Design review of a minibinder against a ribonuclease P protein

The target was the protein component of ribonuclease P from Synechococcales, part of the enzyme that trims the 5′ ends of precursor tRNAs.

Target sequence: MVLPASMRLRGHRCFDHLHRRGRRFHSTLMVLRTAPARNELLNRNAALKTSSSTADRARCRVAVVISSKVSKRAVVRNRLRRRLHAHLRSRFEQAPEHGAIWLLVSLKPGVAPESHALLEECDRLLKQAGLTT

The binder began as this 76-residue design: GSLSYAARYRAAERQQKRDSKKVMAPSPELKRKLDAYLAKNGIRAPADDEDDDDVNAKYQEAYDIAFEELEKELAQ

Structure prediction before any mutation:
């Protein structure tokens, strides 16, 4: 299941924002960073006029970061990424009543591609961040 | 009632800021360490429209390393 382009978090300015202003949560398998969206950081040309899509501006966005230290095999990294993208899409694809949030999940070395704990730890971190009910 | 997500996020954000009043890394110093790691490892900062997850992952990893190093220095 592919994360739609409108839900992708991209560009170094967004990552810088998450590190400078984001909250950080740790587990054995991953680190979750969260911050309120700052859509001006998505594209320098996005300053071009436009409130043309308020829905796009209210959208939650996600990045899943899997370094080569987790696995040197792209097939493995892509499988882990697909599992997390599908999970996070299902939770955040609807515009949340409480505002646009950016999420960055970084996997730690040692996570296996078929780990059944992966999504459970992701949900535990989301609860700690106040992003679930 | 439960608080809205935004209210819960703001409360948690305020708590995290209070918890980090022990000297946290200033942005210029973190950027210096990040830039050094990027140069040493041949990693370019991703463009604003970069969709390659491996490119983004390398940048994020460099950021985590720089951040952890700075935290260790400030804790001494």
């Amino acid at each position: 299941m592919v994360l739609p382009a409108s839900m992708r978090l991209r560009g170094h300015r967004c990552f810088d924002h998450l590190h400078r202003r984001g909250r950080r949560f740790h587990s054995t398998l991953m680190v979750l960073r969260t911050a309120p969206a700052r859509n001006e950081l998505l594209n320098r040309n996005a300053a071009l006029k436009t409130s043309s899509s308020t829905a796009d501006r209210a959208r939650c966005r996600v990045a899943v970061v899997i370094s080569s230290k987790v696995s040197k095999r792209a097939v493995v990294r892509n499988r882990l990424r697909r599992r997390l993208h599908a999970h996070l899409r299902s939770r955040f694809e609807q515009a949340p009543e409480h505002g646009a949030i950016w999420l960055l999940v970084s996997l730690k070395p040692g996570v296996a591609p078929e780990s059944h704990a992966l999504l459970e730890e992701c949900d535990r971190l989301l609860k700690q961040a106040g992003l679930t009910t | 009632g439960s608080l809205s997500y935004a209210a819960r996020y703001r409360a948690a954000e305020r708590q995290q800021k209070r918890d980090s009043k022990k000297v946290m890394a200033p942005s210029p110093e973190l950027k210096r360490k990040l830039d050094a790691y990027l140069a040493k490892n041949g990693i370019r900062a991703p463009a604003d429209d970069e969709d390659d997850d491996d490119v983004n992952a390398k940048y994020q990893e460099a950021y985590d390393i720089a951040f952890e190093e700075l935290e260790k220095e400030l804790a001494q």

The site took in the target's loop residues R8, R10 and G11, the helical stretch from H12 to R20, neighboring strands carrying V65 and S106, the I66 to K69 loop, and a helix bearing R77 and R81. All structures and changes in binding described here were computed, and none was confirmed by measurement. Edited positions always belong to the binder.

The first variant, D51S/D53S/Y63F, removed acids from a loop and helix 3, along with a helix 3 hydroxyl. The starting design had no reliable placement, so the old residues had no assignable contacts. In this variant, the binder's predicted hold on the target was weaker, and it was dropped. Its placement was also uncertain, and no single edit could be blamed.

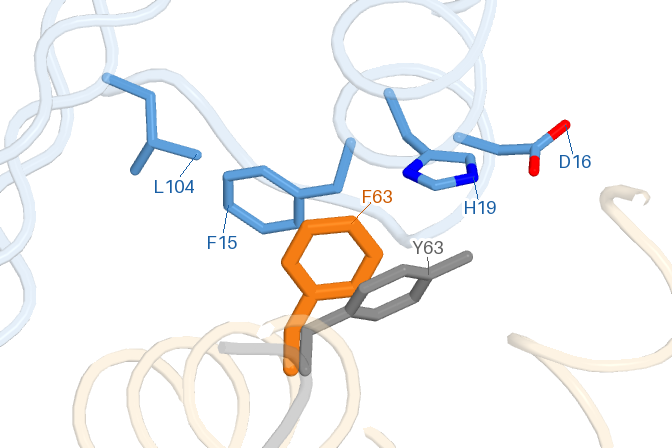
Y63F near target F15, D16, H19 and L104, with the old binder overlaid on the new pose, the old side chain in gray, the new in orange and target residues in blue. These views use one predicted model apiece and draw its polar contacts as dashes; a bond that most other predictions lack is treated as absent in the text.

Q60E put an acid in place of a helix 3 amide whose partners were still unknown. In its presence, modelled binding appeared essentially unaffected. E60 hydrogen-bonded to target H19 and lay against H19, V65 and L104, but these contacts brought no clear advantage, and Q60 stayed.

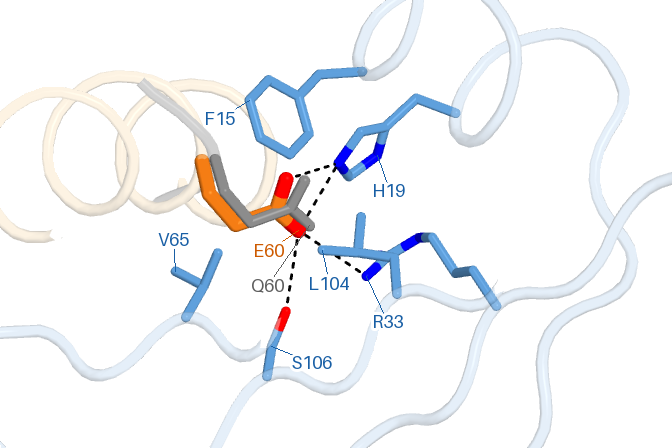
Q60E among target F15, H19, V65, L104 and S106.

Q16M made a helix 1 residue, likewise without known partners, hydrophobic. With Q16M, predicted binding held steady. The placement remained unresolved, and the edit was left behind.

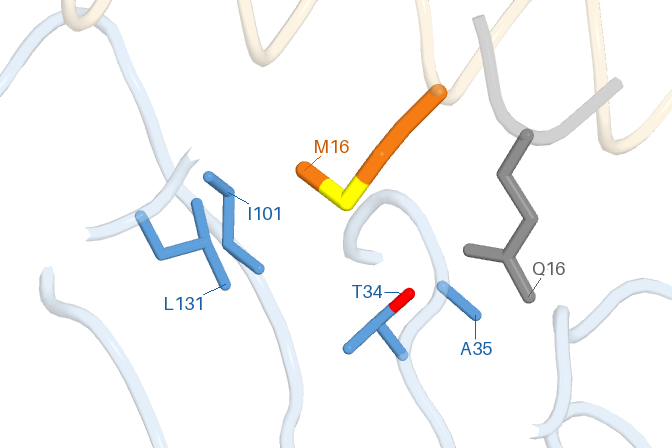
Q16M with target T34, A35, I101 and L131.

Y5K replaced an unplaced aromatic ring in helix 1 with a flexible positive side chain. For Y5K, the model expected binding to hold. K5 found no consistent partner on the target and was not kept.

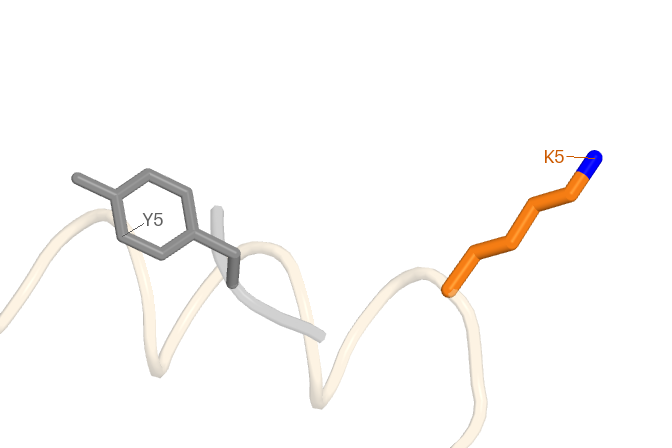
Y5K, with no target residue near enough to draw.

Y5H tried a smaller ring at the same position. In this variant, the binder's predicted hold was about the same. H5 also made no lasting contact, suggesting that the position mattered little at this stage, and the starting design remained the working design.

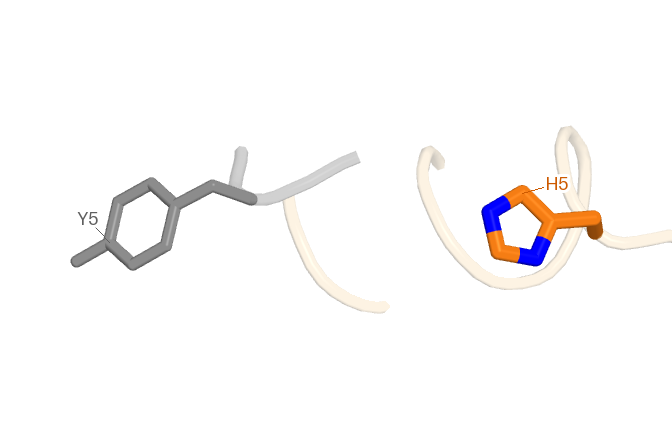
Y5H, with no target residue in drawing range.

F67Y added a hydroxyl to a helix 3 ring that had no defined contacts. In its presence, modelled binding appeared enhanced, and this became the working design. Y67 rested on target H19 and hydrogen-bonded to its backbone. The hydroxyl probably supplied a directional anchor that phenylalanine could not, helping the binder settle into a defined position.

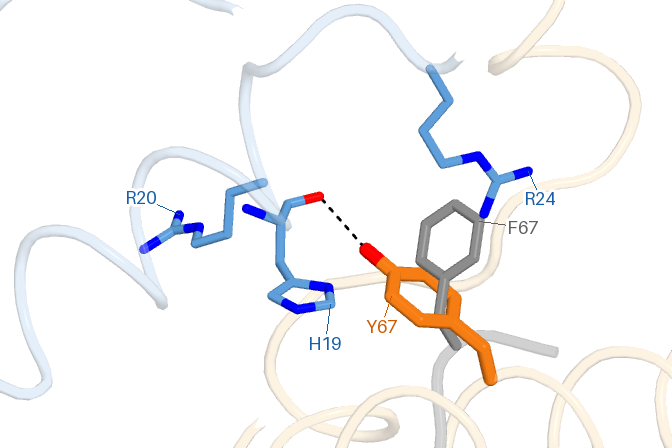
F67Y beside target H19, R20 and R24.

D53H replaced a helix 3 acid that formed salt bridges with target R8 and R81 and packed against R81. With D53H, predicted binding weakened, so D53 was retained. Histidine still leaned on R81 but made neither bridge. A new bridge from binder D51 to target R10 evidently did not compensate, suggesting that position 53 needed negative charge.

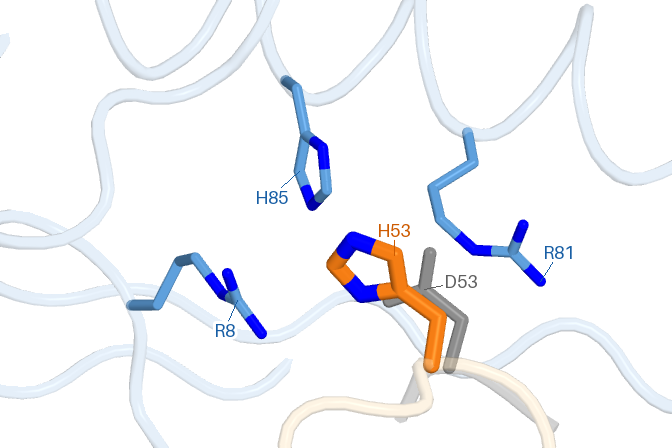
D53H with target R8, R81 and H85.

P46H changed a loop proline that nestled against target G11 and H12 and shared a backbone hydrogen bond with H12. For P46H, the model expected binding to fall sharply, and the edit was rejected. The binder no longer had a dependable placement. Proline's rigid ring may have held the loop in the shape needed for that backbone pairing.

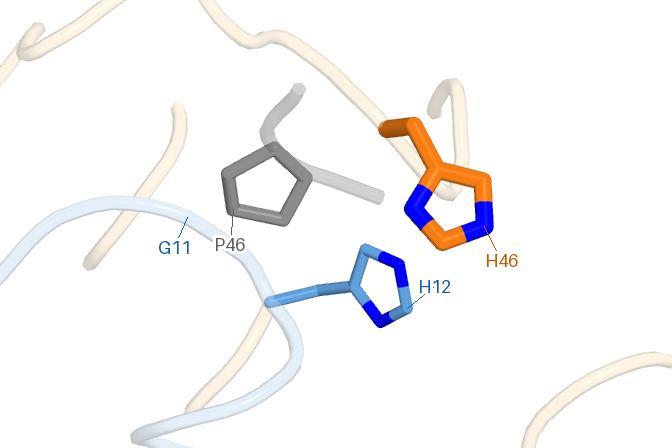
P46H at target G11 and H12, with the variant overlaid on the earlier pose.

Y63Q replaced a helix 3 tyrosine that hydrogen-bonded to target D16 and lay across D16 and H19. In this variant, the binder's predicted hold was much weaker, and Y63 stayed. The placement again became uncertain. Glutamine can donate a hydrogen bond, but it probably lacked the reach and flat surface to do the tyrosine's job.

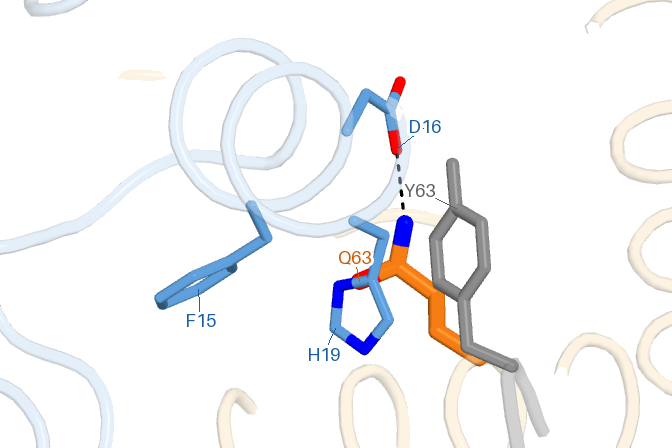
Y63Q near target F15, D16 and H19.

Y9H/D49Y/Y63T changed three regions. Y9 in helix 1 had hydrogen-bonded to the backbone of target R21 and packed against R23, A35 and P36. D49 in the loop had only grazed target R10 and N43, while Y63 engaged D16 and H19. With these edits present, modelled binding appeared greatly diminished, and they were discarded. No reliable placement emerged. Losing Y63 might have been enough, given the preceding variant, but the effects were not separated.

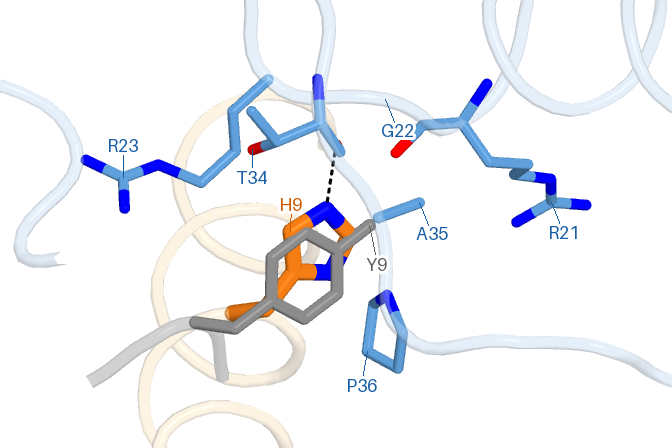
Y9H with target R21, R23, A35 and P36.

S27L enlarged a helix 2 residue that touched target R20. With S27L, predicted binding improved, and the edit joined F67Y in the working design. Leucine reached both R20 and R21, plausibly using the hydrocarbon stems of these arginines as a packing surface. Binder Y63 also gained a hydrogen bond to R20, although Y67 lost its packing on H19.

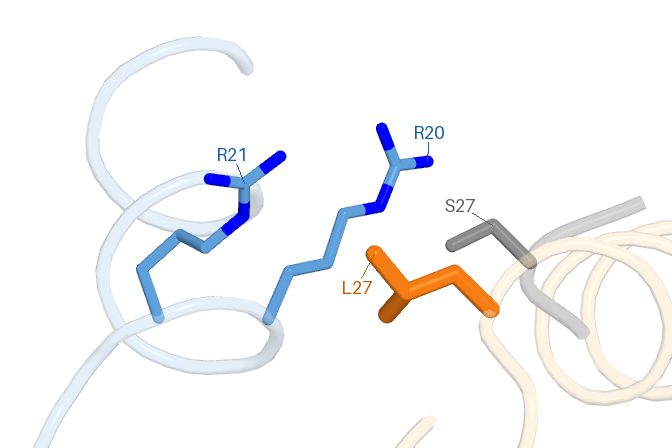
S27L beside target R20 and R21.

E50D shortened a loop residue whose backbone hydrogen-bonded to that of target G11. For E50D, the model expected binding to fall, and E50 was kept. D50 only brushed R10 and G11, and binder Q60 lost a hydrogen bond to target S106. Since the charge was unchanged, an altered loop shape was a plausible cause.

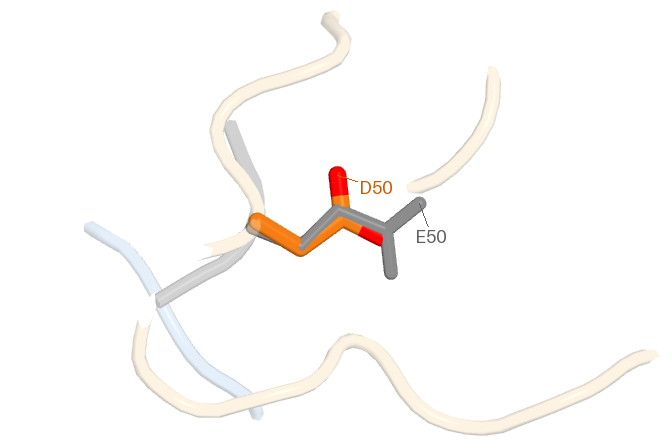
E50D, with no target residue close enough to show.

E13Q/M24R/A57D altered E13 in helix 1 and M24 in a loop, neither in regular contact with the target, and A57 in helix 3, which skimmed target V65, I66 and S67. In this variant, the binder's predicted hold was much stronger, and all three edits entered the working design. D57 formed salt bridges with target R77 and R81, packed against I66 and hydrogen-bonded to its backbone. The loop's backbone bond to target G11 passed from binder E50 to A47, and D51 lost its bridge to R8. Q13 and R24 still had no regular partners, making an acid beside the arginines the likeliest explanation, though A57D was never tried alone.

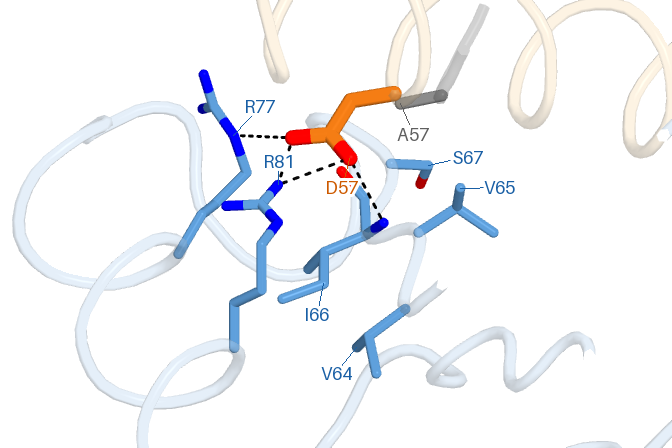
A57D with target V65, I66, S67, R77 and R81.

Q60D shortened and charged a residue that hydrogen-bonded to target H19 and packed against V65 and S106. In its presence, modelled binding appeared severely diminished, and it was not adopted. The binder shifted, leaving D60 against target G11 and F15, hydrogen-bonded to the G11 backbone, and breaking the backbone bond between binder P46 and target H12. Glutamate had been tolerated here, albeit in the starting design, so lost reach seemed a likelier cause than charge alone.

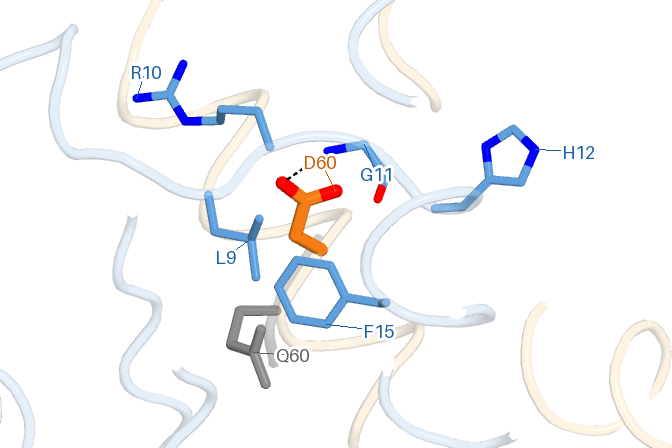
Q60D with target R10, G11, H12 and F15, the old binder overlaid on the new pose.

A12R/N56L/Q60D combined that edit with changes to A12 in helix 1, which lightly touched target R23, and N56 in helix 3, which rested on F15. With this combination, predicted binding weakened greatly, and the working design stood. The binder sat in a different position, with its R12 against target R23, L56 grazing R10, and D60 again at G11 and F15. Q60D could have accounted for the loss, which the other edits did not rescue.

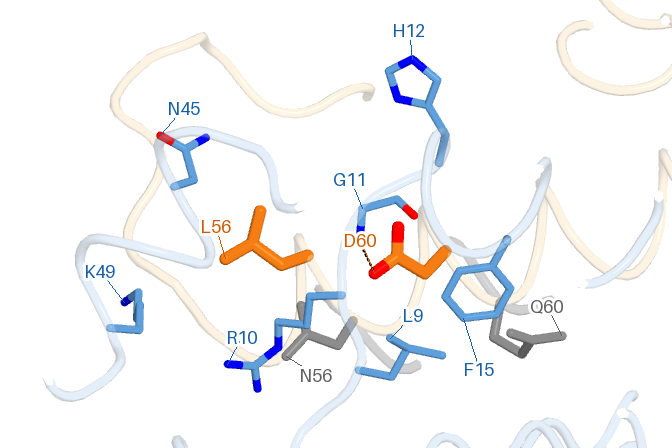
Q60D and N56L with target R10, G11, H12 and F15, the old binder overlaid on the new pose.

K17E reversed a charge in helix 1 at a position with no persistent target contact. For K17E, the model expected binding to hold, and K17 remained. E17 found no partner either, suggesting that added negative charge did little away from the interface.

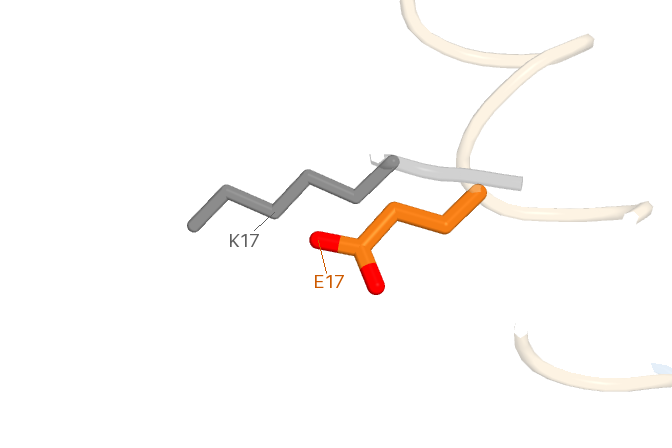
K17E, with no target residue near enough to appear.

The best design carried E13Q/M24R/S27L/A57D/F67Y. It had a confidently modelled interface and was predicted to bind far better than the start.

Final sequence: GSLSYAARYRAAQRQQKRDSKKVRAPLPELKRKLDAYLAKNGIRAPADDEDDDDVNDKYQEAYDIAYEELEKELAQ

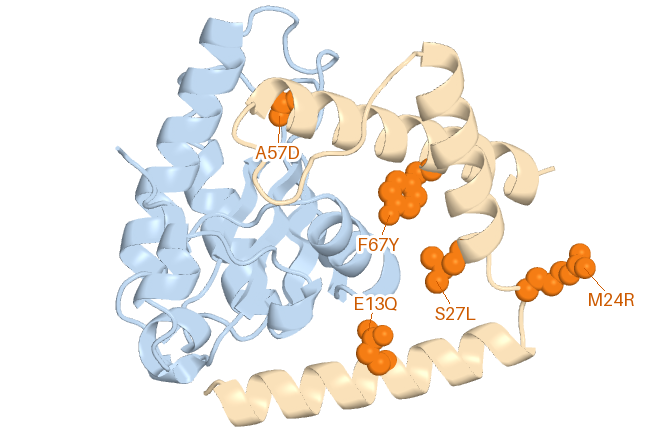
The final complex, with the target in pale blue, the binder in pale orange and side chains that differ from the start as orange spheres.

The predictions favored an interface carried by helix 3 and the loop before it, with acids placed directly against the target's basic residues. Binder D53 paired with target R8 and R81, and D57 with R77 and R81. Binder D48, D51, D54 and E68 added bridges to target R13, R10, R77 and K69, respectively, though none of these was tested alone.

Along the target's H12 to R20 helix, the predictions favored tyrosines at binder positions 63 and 67, which combined packing with hydrogen bonds to D16 and H19. Binder Y59 made similar contacts but was never varied. Position 60 suited a side chain of glutamine's length, position 27 favored leucine over serine, and the loop did best with P46 and E50 intact. The edits to avoid, on these predictions, were those that removed the charge at 53, replaced the tyrosine at 63, shortened 50 or 60, or gave up the proline at 46.